User: A tryptophan in a loop of my target, a putative endonuclease, lies against the heavy chain of an antibody Fv. What surrounds it?

Target sequence: MYYAYIVASRSHNFYVGVTSDLMKRVWQHKEGIFEGYSKRYKCNRLVWFGAVLDAIAREKQLKGWSRVKKIGLIERQNPVWLDLSEGWGEEMVLPQQR

Starting heavy and light chains: VH: QVQLVQSGAEVKKPGSSVKVSCKASGGPFIYQQISWVRQAPGQGLEWMGWILLALDRENYAQKFQGRVIITADESSNTAYMELNSLKSEDTAVYYCAKKTRVNAIIGGGTRRVLKSIWGQGTMVTVSS VL: DIVLTQTPLSLPVSLGDQASISCRSSQSLLSPGGNNYLHWYLQKPGQSPKLLIYKASKLGSGVPDRFSGSGSGTDFTLKISRVEAEDLGVYFCSQMFKDYKATFGAGTKLELK

Co-folded model of the target and the binder:
């Protein structure tokens, strides 16, 4: 099973990805082990995900969407921008300030 | 407010099965990782497994692999732990548990800190 | 499975004493991001366990600052600066790391002399 997902920073910067193991991938984002945009902007809050048949196509589709469309996708299921992975494992969320 | 409420105590014979329920309230159920932990009288804590319904994923301790089945029902916000082929050494209190973050005021600021939520426990007694 | 070894198994104290409890892990619990996935629980008599410290050194919700945790990799310590009556009970170290399988130490009973 593949998942498309969106991780966000507290200031709502976005990173779109796909994975076969969402728990591990979210943990990796929270650990900051990926180089690039998601690490630089601390996109480590899981704000949306969905199971997909064609992960490559879905990822390309979502990465092509405007910011407004991605916000709409997120807020349809998660209007308050919860970190949906909160409590996964013993500690899968960063200490929060602000 | 998140709470976990478990089913009542059970007395079972060796070789039978038990199914303990754990009803969750507060927050979206399918995103909650519900763990099962047991404690035999006078003994320590023993993790059995967890379920995360949103990912259709379970994980079990090796000791219980093949004997324990952990399931969940979104419509009732209830997780279940079924232990098969009961033996006298399975006599224990069985807990469901989860973790969440809550706001706490620390040093002039609000921080999100980790909190564990445990059910009240279900005593399962296995005797002839 | 990751084995957690606690010492001592019983720790008699007087109120006001310092207390120190050790947990050793059979494998490193240190992540690439610098987090140690070792946690401490307190179980008071007749109660469910309560999370005390997570990620080796971070206090759980409502936990007073007389509790502290330290250590990295395989060796971890819980300290209580001044034991109070409400601190009596059994302390367990716990981990859930890369394989998402939890284990507990055997427990340390903190009790009055």
């Amino acid at each position: 099973m593949y998942y498309a997902y969106i991780v966000a920073s507290r200031s709502h910067n976005f990173y779109v990805g796909v994975t076969s193991d969402l728990m591990k991938r979210v943990w990796q984002h929270k650990e900051g082990i990926f180089e690039g945009y998601s690490k630089r902007y601390k996109c480590n809050r899981l704000v949306w995900f969905g199971a997909v048949l064609d992960a490559i196509a879905r990822e390309k589709q979502l990465k092509g969407w405007s910011r407004v469309k991605k916000i709409g996708l997120i807020e349809r299921q998660n209007p308050v921008w919860l970190d949906l992975s909160e409590g996964w494992g013993e500690e899968m969320v960063l200490p929060q300030q602000r | 407010q998140v709470q976990l409420v478990q089913s009542g105590a059970e007395v079972k014979k060796p070789g039978s099965s038990v199914k303990v329920s754990c009803k969750a309230s507060g927050g979206p159920f399918i995103y909650q990782q519900i763990s099962w932990v047991r404690q035999a009288p006078g003994q320590g804590l023993e993790w059995m497994g967890w379920i995360l319904l949103a990912l259709d994923r379970e994980n079990y301790a090796q000791k219980f692999q093949g004997r324990v089945i952990i399931t969940a029902d979104e419509s009732s916000n209830t997780a279940y732990m079924e232990l098969n082929s009961l033996k006298s050494e399975d006599t224990a209190v069985y807990y469901c548990a989860k973790k969440t973050r809550v706001n706490a005021i620390i040093g002039g600021g609000t921080r999100r800190v980790l909190k564990s939520i445990w059910g009240q426990g279900t005593m399962v007694t296995v005797s002839s | 499975d990751i084995v957690l070894t606690q010492t001592p198994l019983s720790l008699p104290v007087s109120l006001g004493d310092q207390a120190s409890i050790s947990c050793r892990s059979s494998q490193s619990l240190l992540s690439p991001g610098g987090n140690n996935y070792l946690h401490w629980y307190l179980q008071k008599p007749g109660q469910s366990p309560k999370l005390l410290i997570y990620k080796a050194s971070k206090l759980g919700s409502g936990v007073p600052d007389r509790f502290s945790g330290s250590g990295s990799g395989t060796d971890f310590t819980l300290k209580i600066s001044r034991v109070e009556a409400e601190d009596l009970g059994v302390y367990f170290c716990s981990q859930m790391f890369k394989d998402y399988k939890a284990t507990f130490g055997a427990g340390t009973k903190l009790e009055l002399k």

Expert: That is target Trp88, numbering sequentially along each chain, including the antibody's. With target Tyr3, Leu22, Met23 and Phe49, it forms a hydrophobic patch facing heavy CDR-H1 and CDR-H2. Light CDR-L1 meets target Trp27 and Glu31, while heavy CDR-H3 reaches target Glu86 and Glu91. All structures and effects here are computed, and real binding may differ. Each design is compared with the reference, the best so far, initially your starting Fv.

User: Is the light P32T variant a stronger binder?

Expert: No, it is predicted to bind about as well. The proline in CDR-L1 rests against target Trp27, whereas threonine finds no lasting partner. That ring contact seems dispensable.

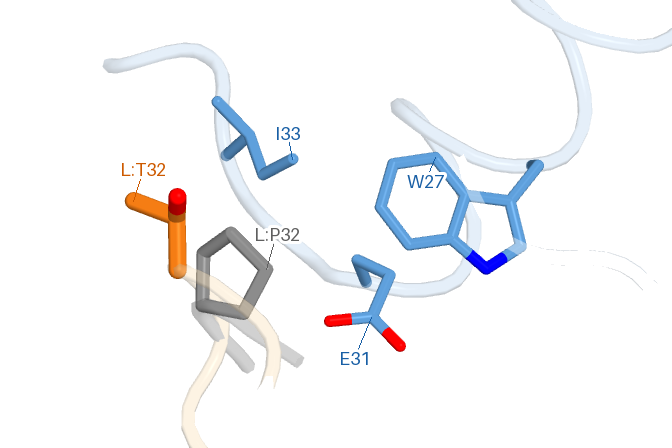
Light P32T near target Trp27, Glu31 and Ile33, with the old side chain gray, the new one orange and target residues blue. Throughout, dashed lines are the polar contacts of just the one model drawn; the text goes by what most predictions agree on, which may be fewer bonds.

User: Would light Y54R tighten or loosen the grip on the target?

Expert: Neither, the model suggests. This framework tyrosine has no consistent contact, while arginine reaches target Glu91. The pose shifts and adds contacts with target Met92 and Leu94, but heavy Arg112 loses its salt bridge to target Glu86. The changes may cancel.

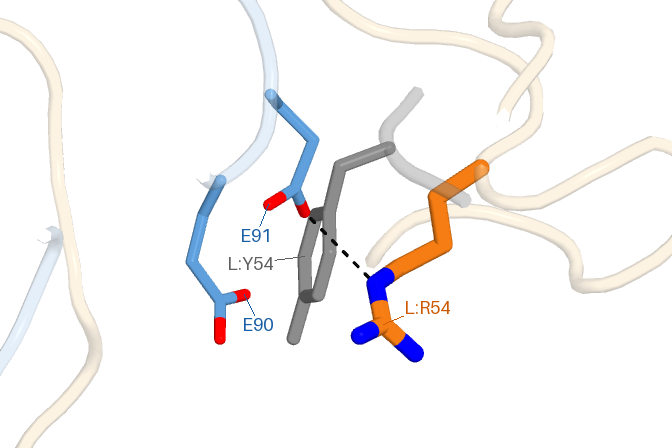
Light Y54R with target Glu90 and Glu91.

User: Is heavy L52W a gain-of-affinity edit?

Expert: No, predicted affinity falls sharply. The leucine in CDR-H2 nestles against target Met23 and Trp88. With tryptophan, the model cannot place the antibody reliably, so the new contacts are unknown. The indole may be too bulky for that space.

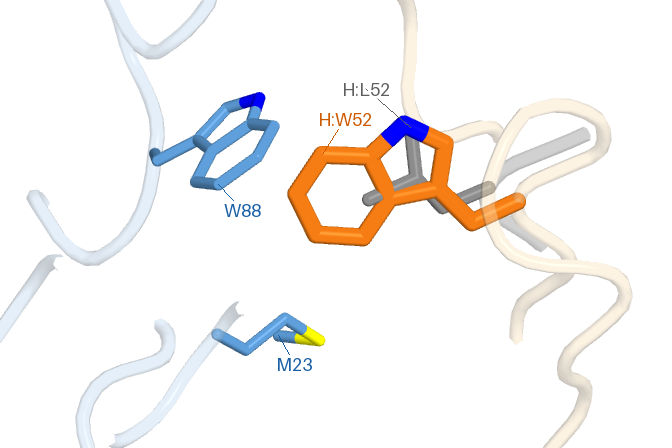
Heavy L52W with target Met23 and Trp88.

User: Does heavy R101G make a stronger binder?

Expert: Yes, stronger in the prediction. The arginine in CDR-H3 lies against target Glu86 without a salt bridge. Glycine only grazes that residue, and light Tyr54 gains contact with target Val93. Removing a long side chain may let the loop settle better, though the contacts leave this uncertain. This design becomes the reference.

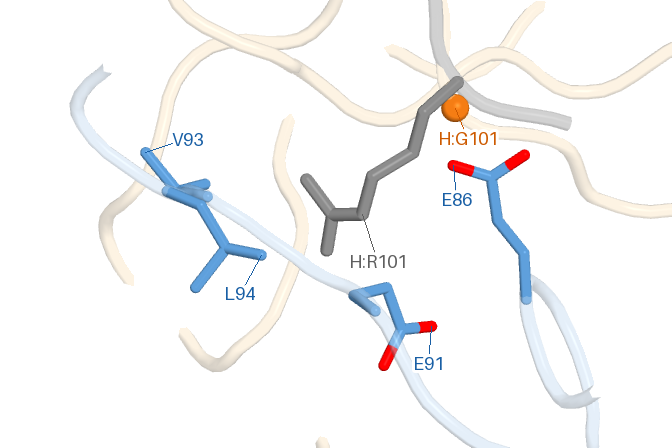
Heavy R101G with target Glu86, Glu91, Val93 and Leu94.

User: What does heavy L114D do to the grip?

Expert: It is expected to loosen it. The leucine in CDR-H3 leans on target Glu91. In a shifted pose, aspartate touches target Pro95 and sits near the negative charge of target Glu86. Repulsion from this acidic loop probably outweighs the contacts gained elsewhere.

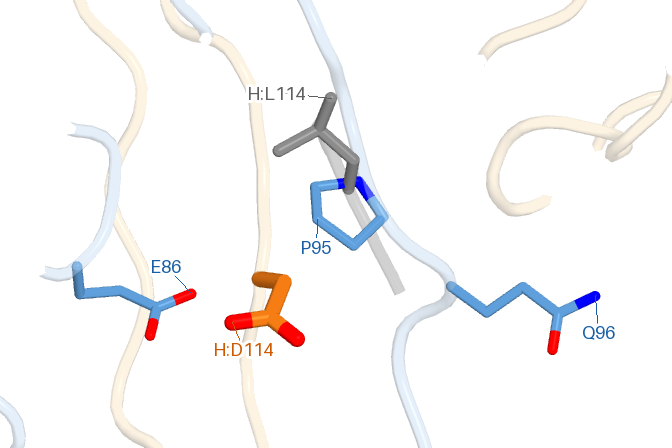
Heavy L114D with target Glu86, Pro95 and Gln96, the old binder overlaid on the new pose.

User: Does light S31F raise affinity?

Expert: No, computed affinity is about unchanged. The serine in CDR-L1 hydrogen-bonds to target Glu31. Phenylalanine instead meets target Met92 through Pro95 as the pose moves. Light Lys55 gains a salt bridge to target Glu31, but light Pro32 and Gly33 lose their contacts, so this looks like an even trade.

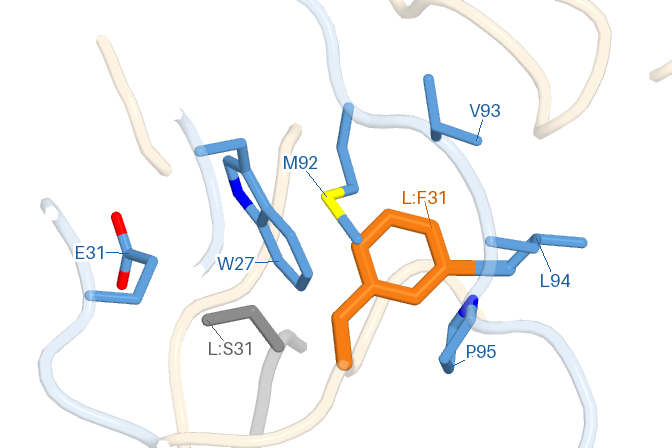
Light S31F with target Trp27, Glu31 and Met92 through Pro95.

User: Is the heavy Y31F variant a stronger binder?

Expert: No, it is modelled as binding about equally. Both rings at this CDR-H1 position lie against target Phe49 and Leu84, and the backbone hydrogen bond to target Trp88 remains. Some contacts with target Glu91 disappear elsewhere, but the hydroxyl appears unnecessary in this design.

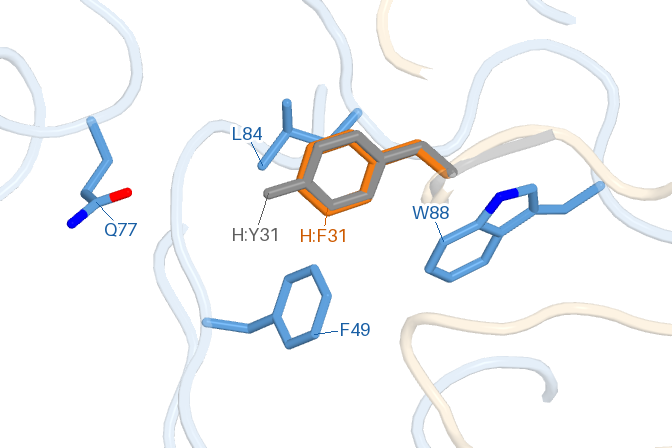
Heavy Y31F with target Phe49, Gln77, Leu84 and Trp88.

User: Would heavy A54R tighten or loosen the grip?

Expert: Neither, by prediction. Alanine and arginine both touch target Phe49 from CDR-H2, and the added charge finds no partner. The pose adjusts and contacts around target Glu91 reshuffle, suggesting room for a long side chain but no reward.

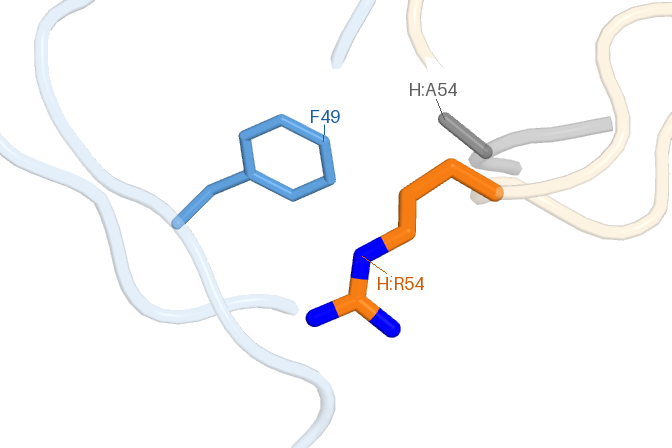
Heavy A54R with target Phe49.

User: Is light G33S a gain-of-affinity edit?

Expert: No, expected affinity holds level. The glycine in CDR-L1 already hydrogen-bonds to target Glu31 through its backbone. Serine keeps that bond and adds its own, with a shift in pose. Since neighboring light residues already engage this glutamate, another donor may add little.

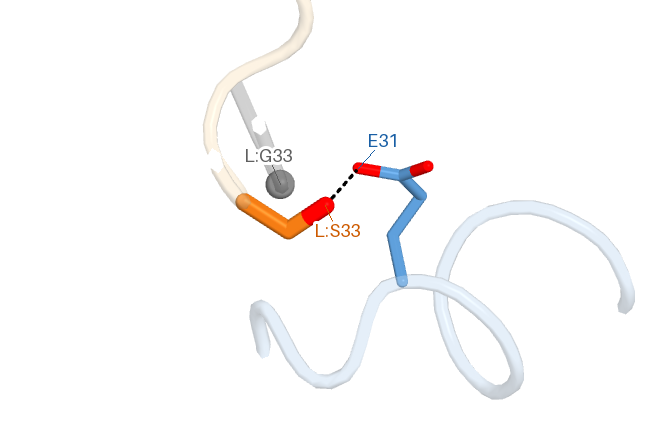
Light G33S with target Glu31.

User: Does light Y54W make a stronger binder?

Expert: No, predicted binding is similar. In the current reference, the tyrosine touches target Glu91 and Val93. Tryptophan meets target Met92 and Leu94 instead, and the altered pose loses the salt bridge between heavy Lys99 and target Glu91. Like arginine here, it seems to exchange contacts without net benefit.

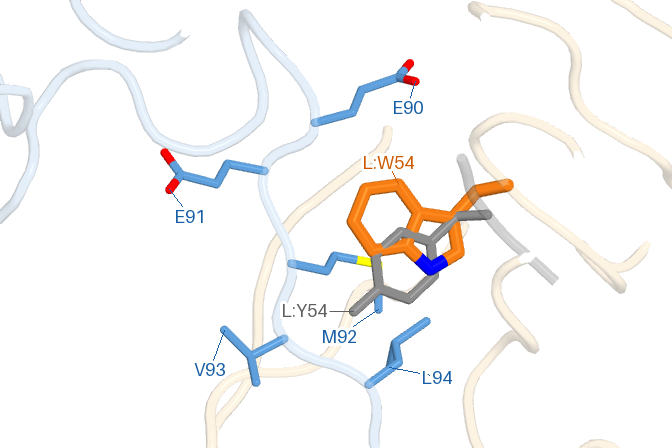
Light Y54W with target Glu90 through Leu94.

User: How does light Y100W affect the grip?

Expert: The model expects it to tighten. The tyrosine in CDR-L3 touches target Met23 and hydrogen-bonds to the backbone of target Lys24. Tryptophan gives up that bond but spans target Met23, Trp27 and Gly89. Its broader ring plausibly covers more hydrophobic surface, although the pose also shifts, bringing heavy Ser35 to target Met92 and heavy Tyr95 to target Leu94. This becomes the reference, retaining heavy R101G.

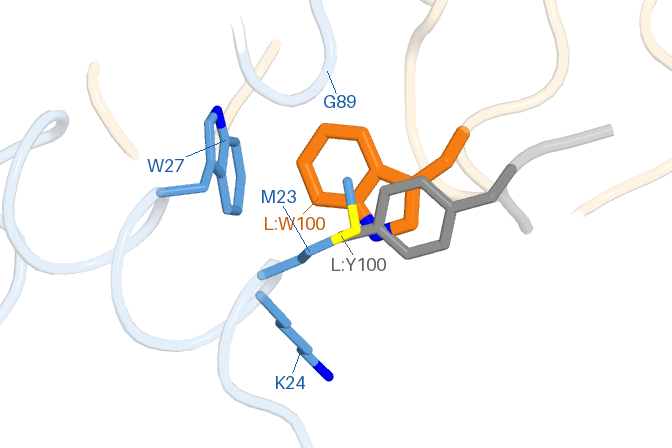
Light Y100W with target Met23, Lys24, Trp27 and Gly89.

User: Does heavy L55F raise affinity?

Expert: No, computed affinity drops steeply. The leucine in CDR-H2 fits among target Tyr3, Leu22, Met23, Phe49 and Trp88. Phenylalanine touches the same residues, but the backbone hydrogen bond to target Tyr3 goes, and the displaced antibody loses contacts with target Met92 and Leu94. The rigid ring probably fits this pocket poorly despite being hydrophobic.

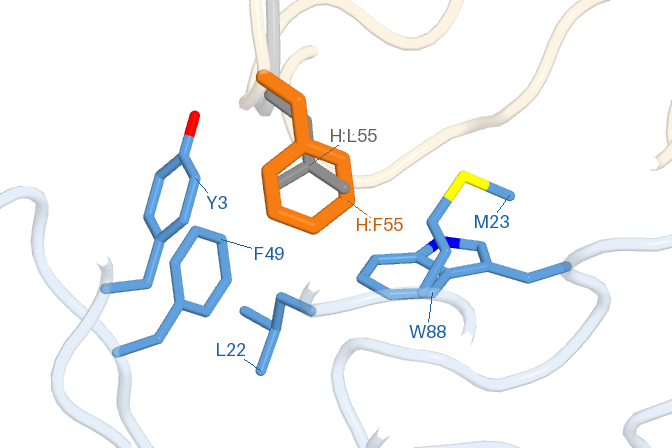
Heavy L55F with target Tyr3, Leu22, Met23, Phe49 and Trp88.

User: Is the heavy S35A variant a stronger binder?

Expert: No, it is predicted to bind much the same. Either small side chain in CDR-H1 touches target Met92, so the hydroxyl seems optional. Contacts from heavy Lys99 and light Tyr41 to target Glu91 vanish at little apparent cost.

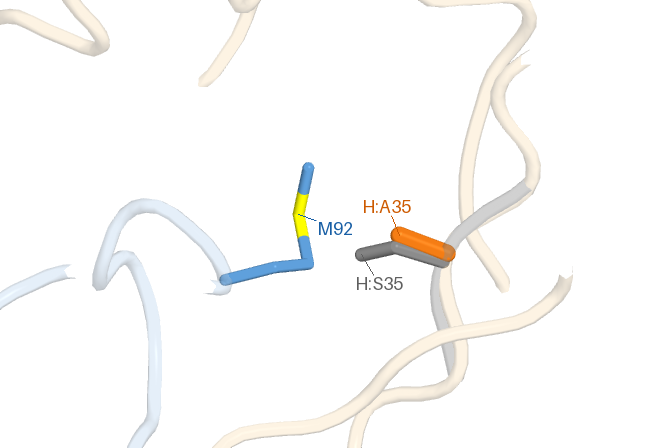
Heavy S35A with target Met92.

User: Would light G34S tighten or loosen the grip?

Expert: Neither, according to the model. Glycine and serine alike only brush target Glu31 from CDR-L1, so the added hydroxyl seems to have little to engage.

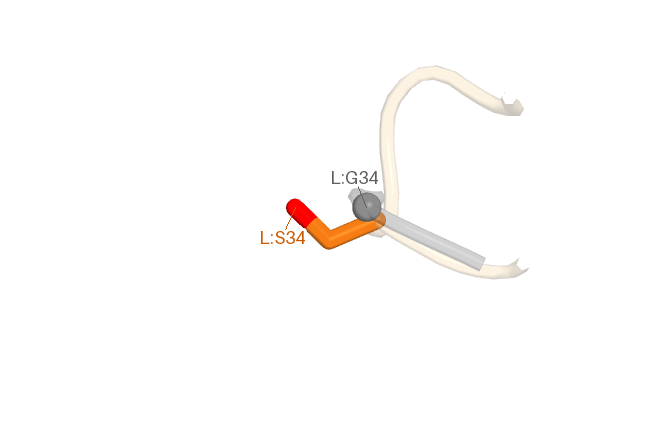
Light G34S, with no target residue near enough to draw.

User: Is heavy L52D a gain-of-affinity edit?

Expert: No, it greatly reduces predicted affinity. Aspartate hydrogen-bonds to target Trp88 but gives up leucine's hydrophobic contact with that residue and target Met23. The pose changes, and heavy Tyr31 loses its backbone bond to target Trp88. Taken with the tryptophan result, this suggests the position needs both nonpolar character and moderate size.

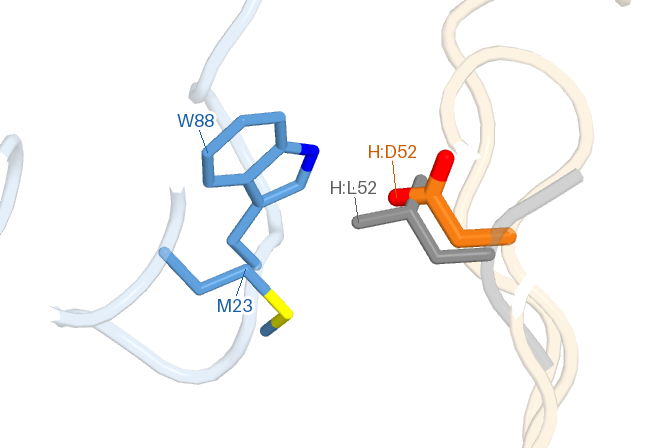
Heavy L52D with target Met23 and Trp88.

User: Does heavy Q33L make a stronger binder?

Expert: Yes, the prediction is stronger binding. The glutamine in CDR-H1 hydrogen-bonds to the backbone of target Gly89, whereas leucine settles against target Trp88. As the pose shifts, heavy Tyr31 gains a hydrogen bond to target Gln77, while heavy Ser35 and Tyr95 lose their contacts. Nonpolar cover for the indole may be worth more than the lost bond. This becomes the reference.

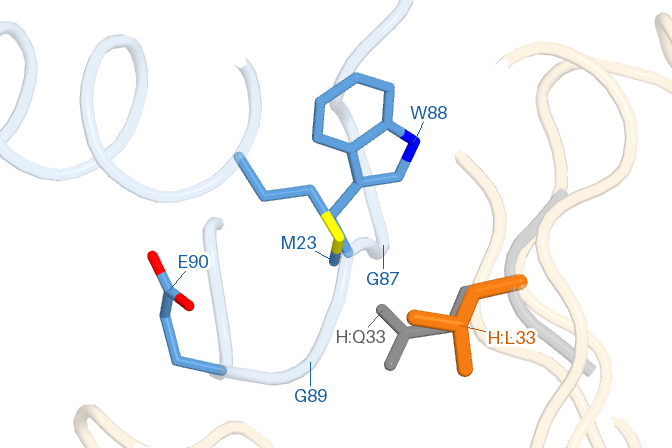
Heavy Q33L with target Met23 and Gly87 through Glu90.

User: Which design comes out best overall?

Expert: The one combining heavy Q33L+R101G with light Y100W. It is predicted to bind far better than the starting Fv, with a confidently modelled interface.

Its sequence: VH: QVQLVQSGAEVKKPGSSVKVSCKASGGPFIYQLISWVRQAPGQGLEWMGWILLALDRENYAQKFQGRVIITADESSNTAYMELNSLKSEDTAVYYCAKKTGVNAIIGGGTRRVLKSIWGQGTMVTVSS VL: DIVLTQTPLSLPVSLGDQASISCRSSQSLLSPGGNNYLHWYLQKPGQSPKLLIYKASKLGSGVPDRFSGSGSGTDFTLKISRVEAEDLGVYFCSQMFKDWKATFGAGTKLELK

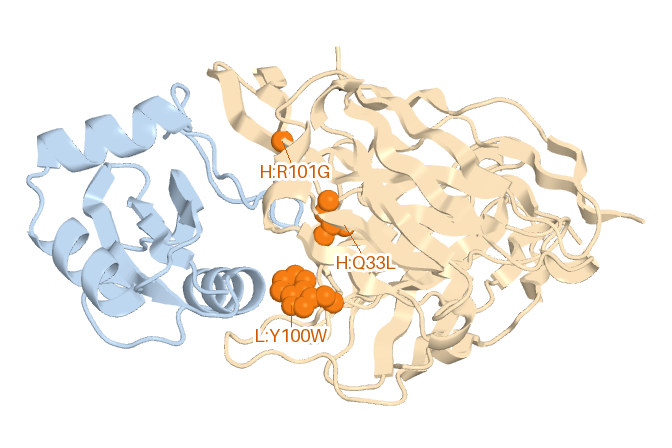
The final complex, with the target pale blue, the binder pale orange and changed side chains as orange spheres.

User: What does this target want from a binder?

Expert: The predictions favor closely fitted hydrophobic side chains around target Trp88 and Met23. That means leucines at heavy 33, 52 and 55, tryptophan at light 100 reaching toward target Trp27, and an aromatic ring at heavy 31 against target Phe49 and Leu84. Along the acidic loop, they favor glycine over arginine at heavy 101 and leucine over aspartate at heavy 114.

Polar contacts border this core in the model: heavy Arg57 pairs with target Asp21, heavy Arg112 with target Glu86, and light CDR-L1 hydrogen-bonds to target Glu31. The edits tried in CDR-L1 and at light 54 bring no predicted gain. The predictions argue against larger rings at heavy 52 or 55, and against negative charge at heavy 52 or near target Glu86.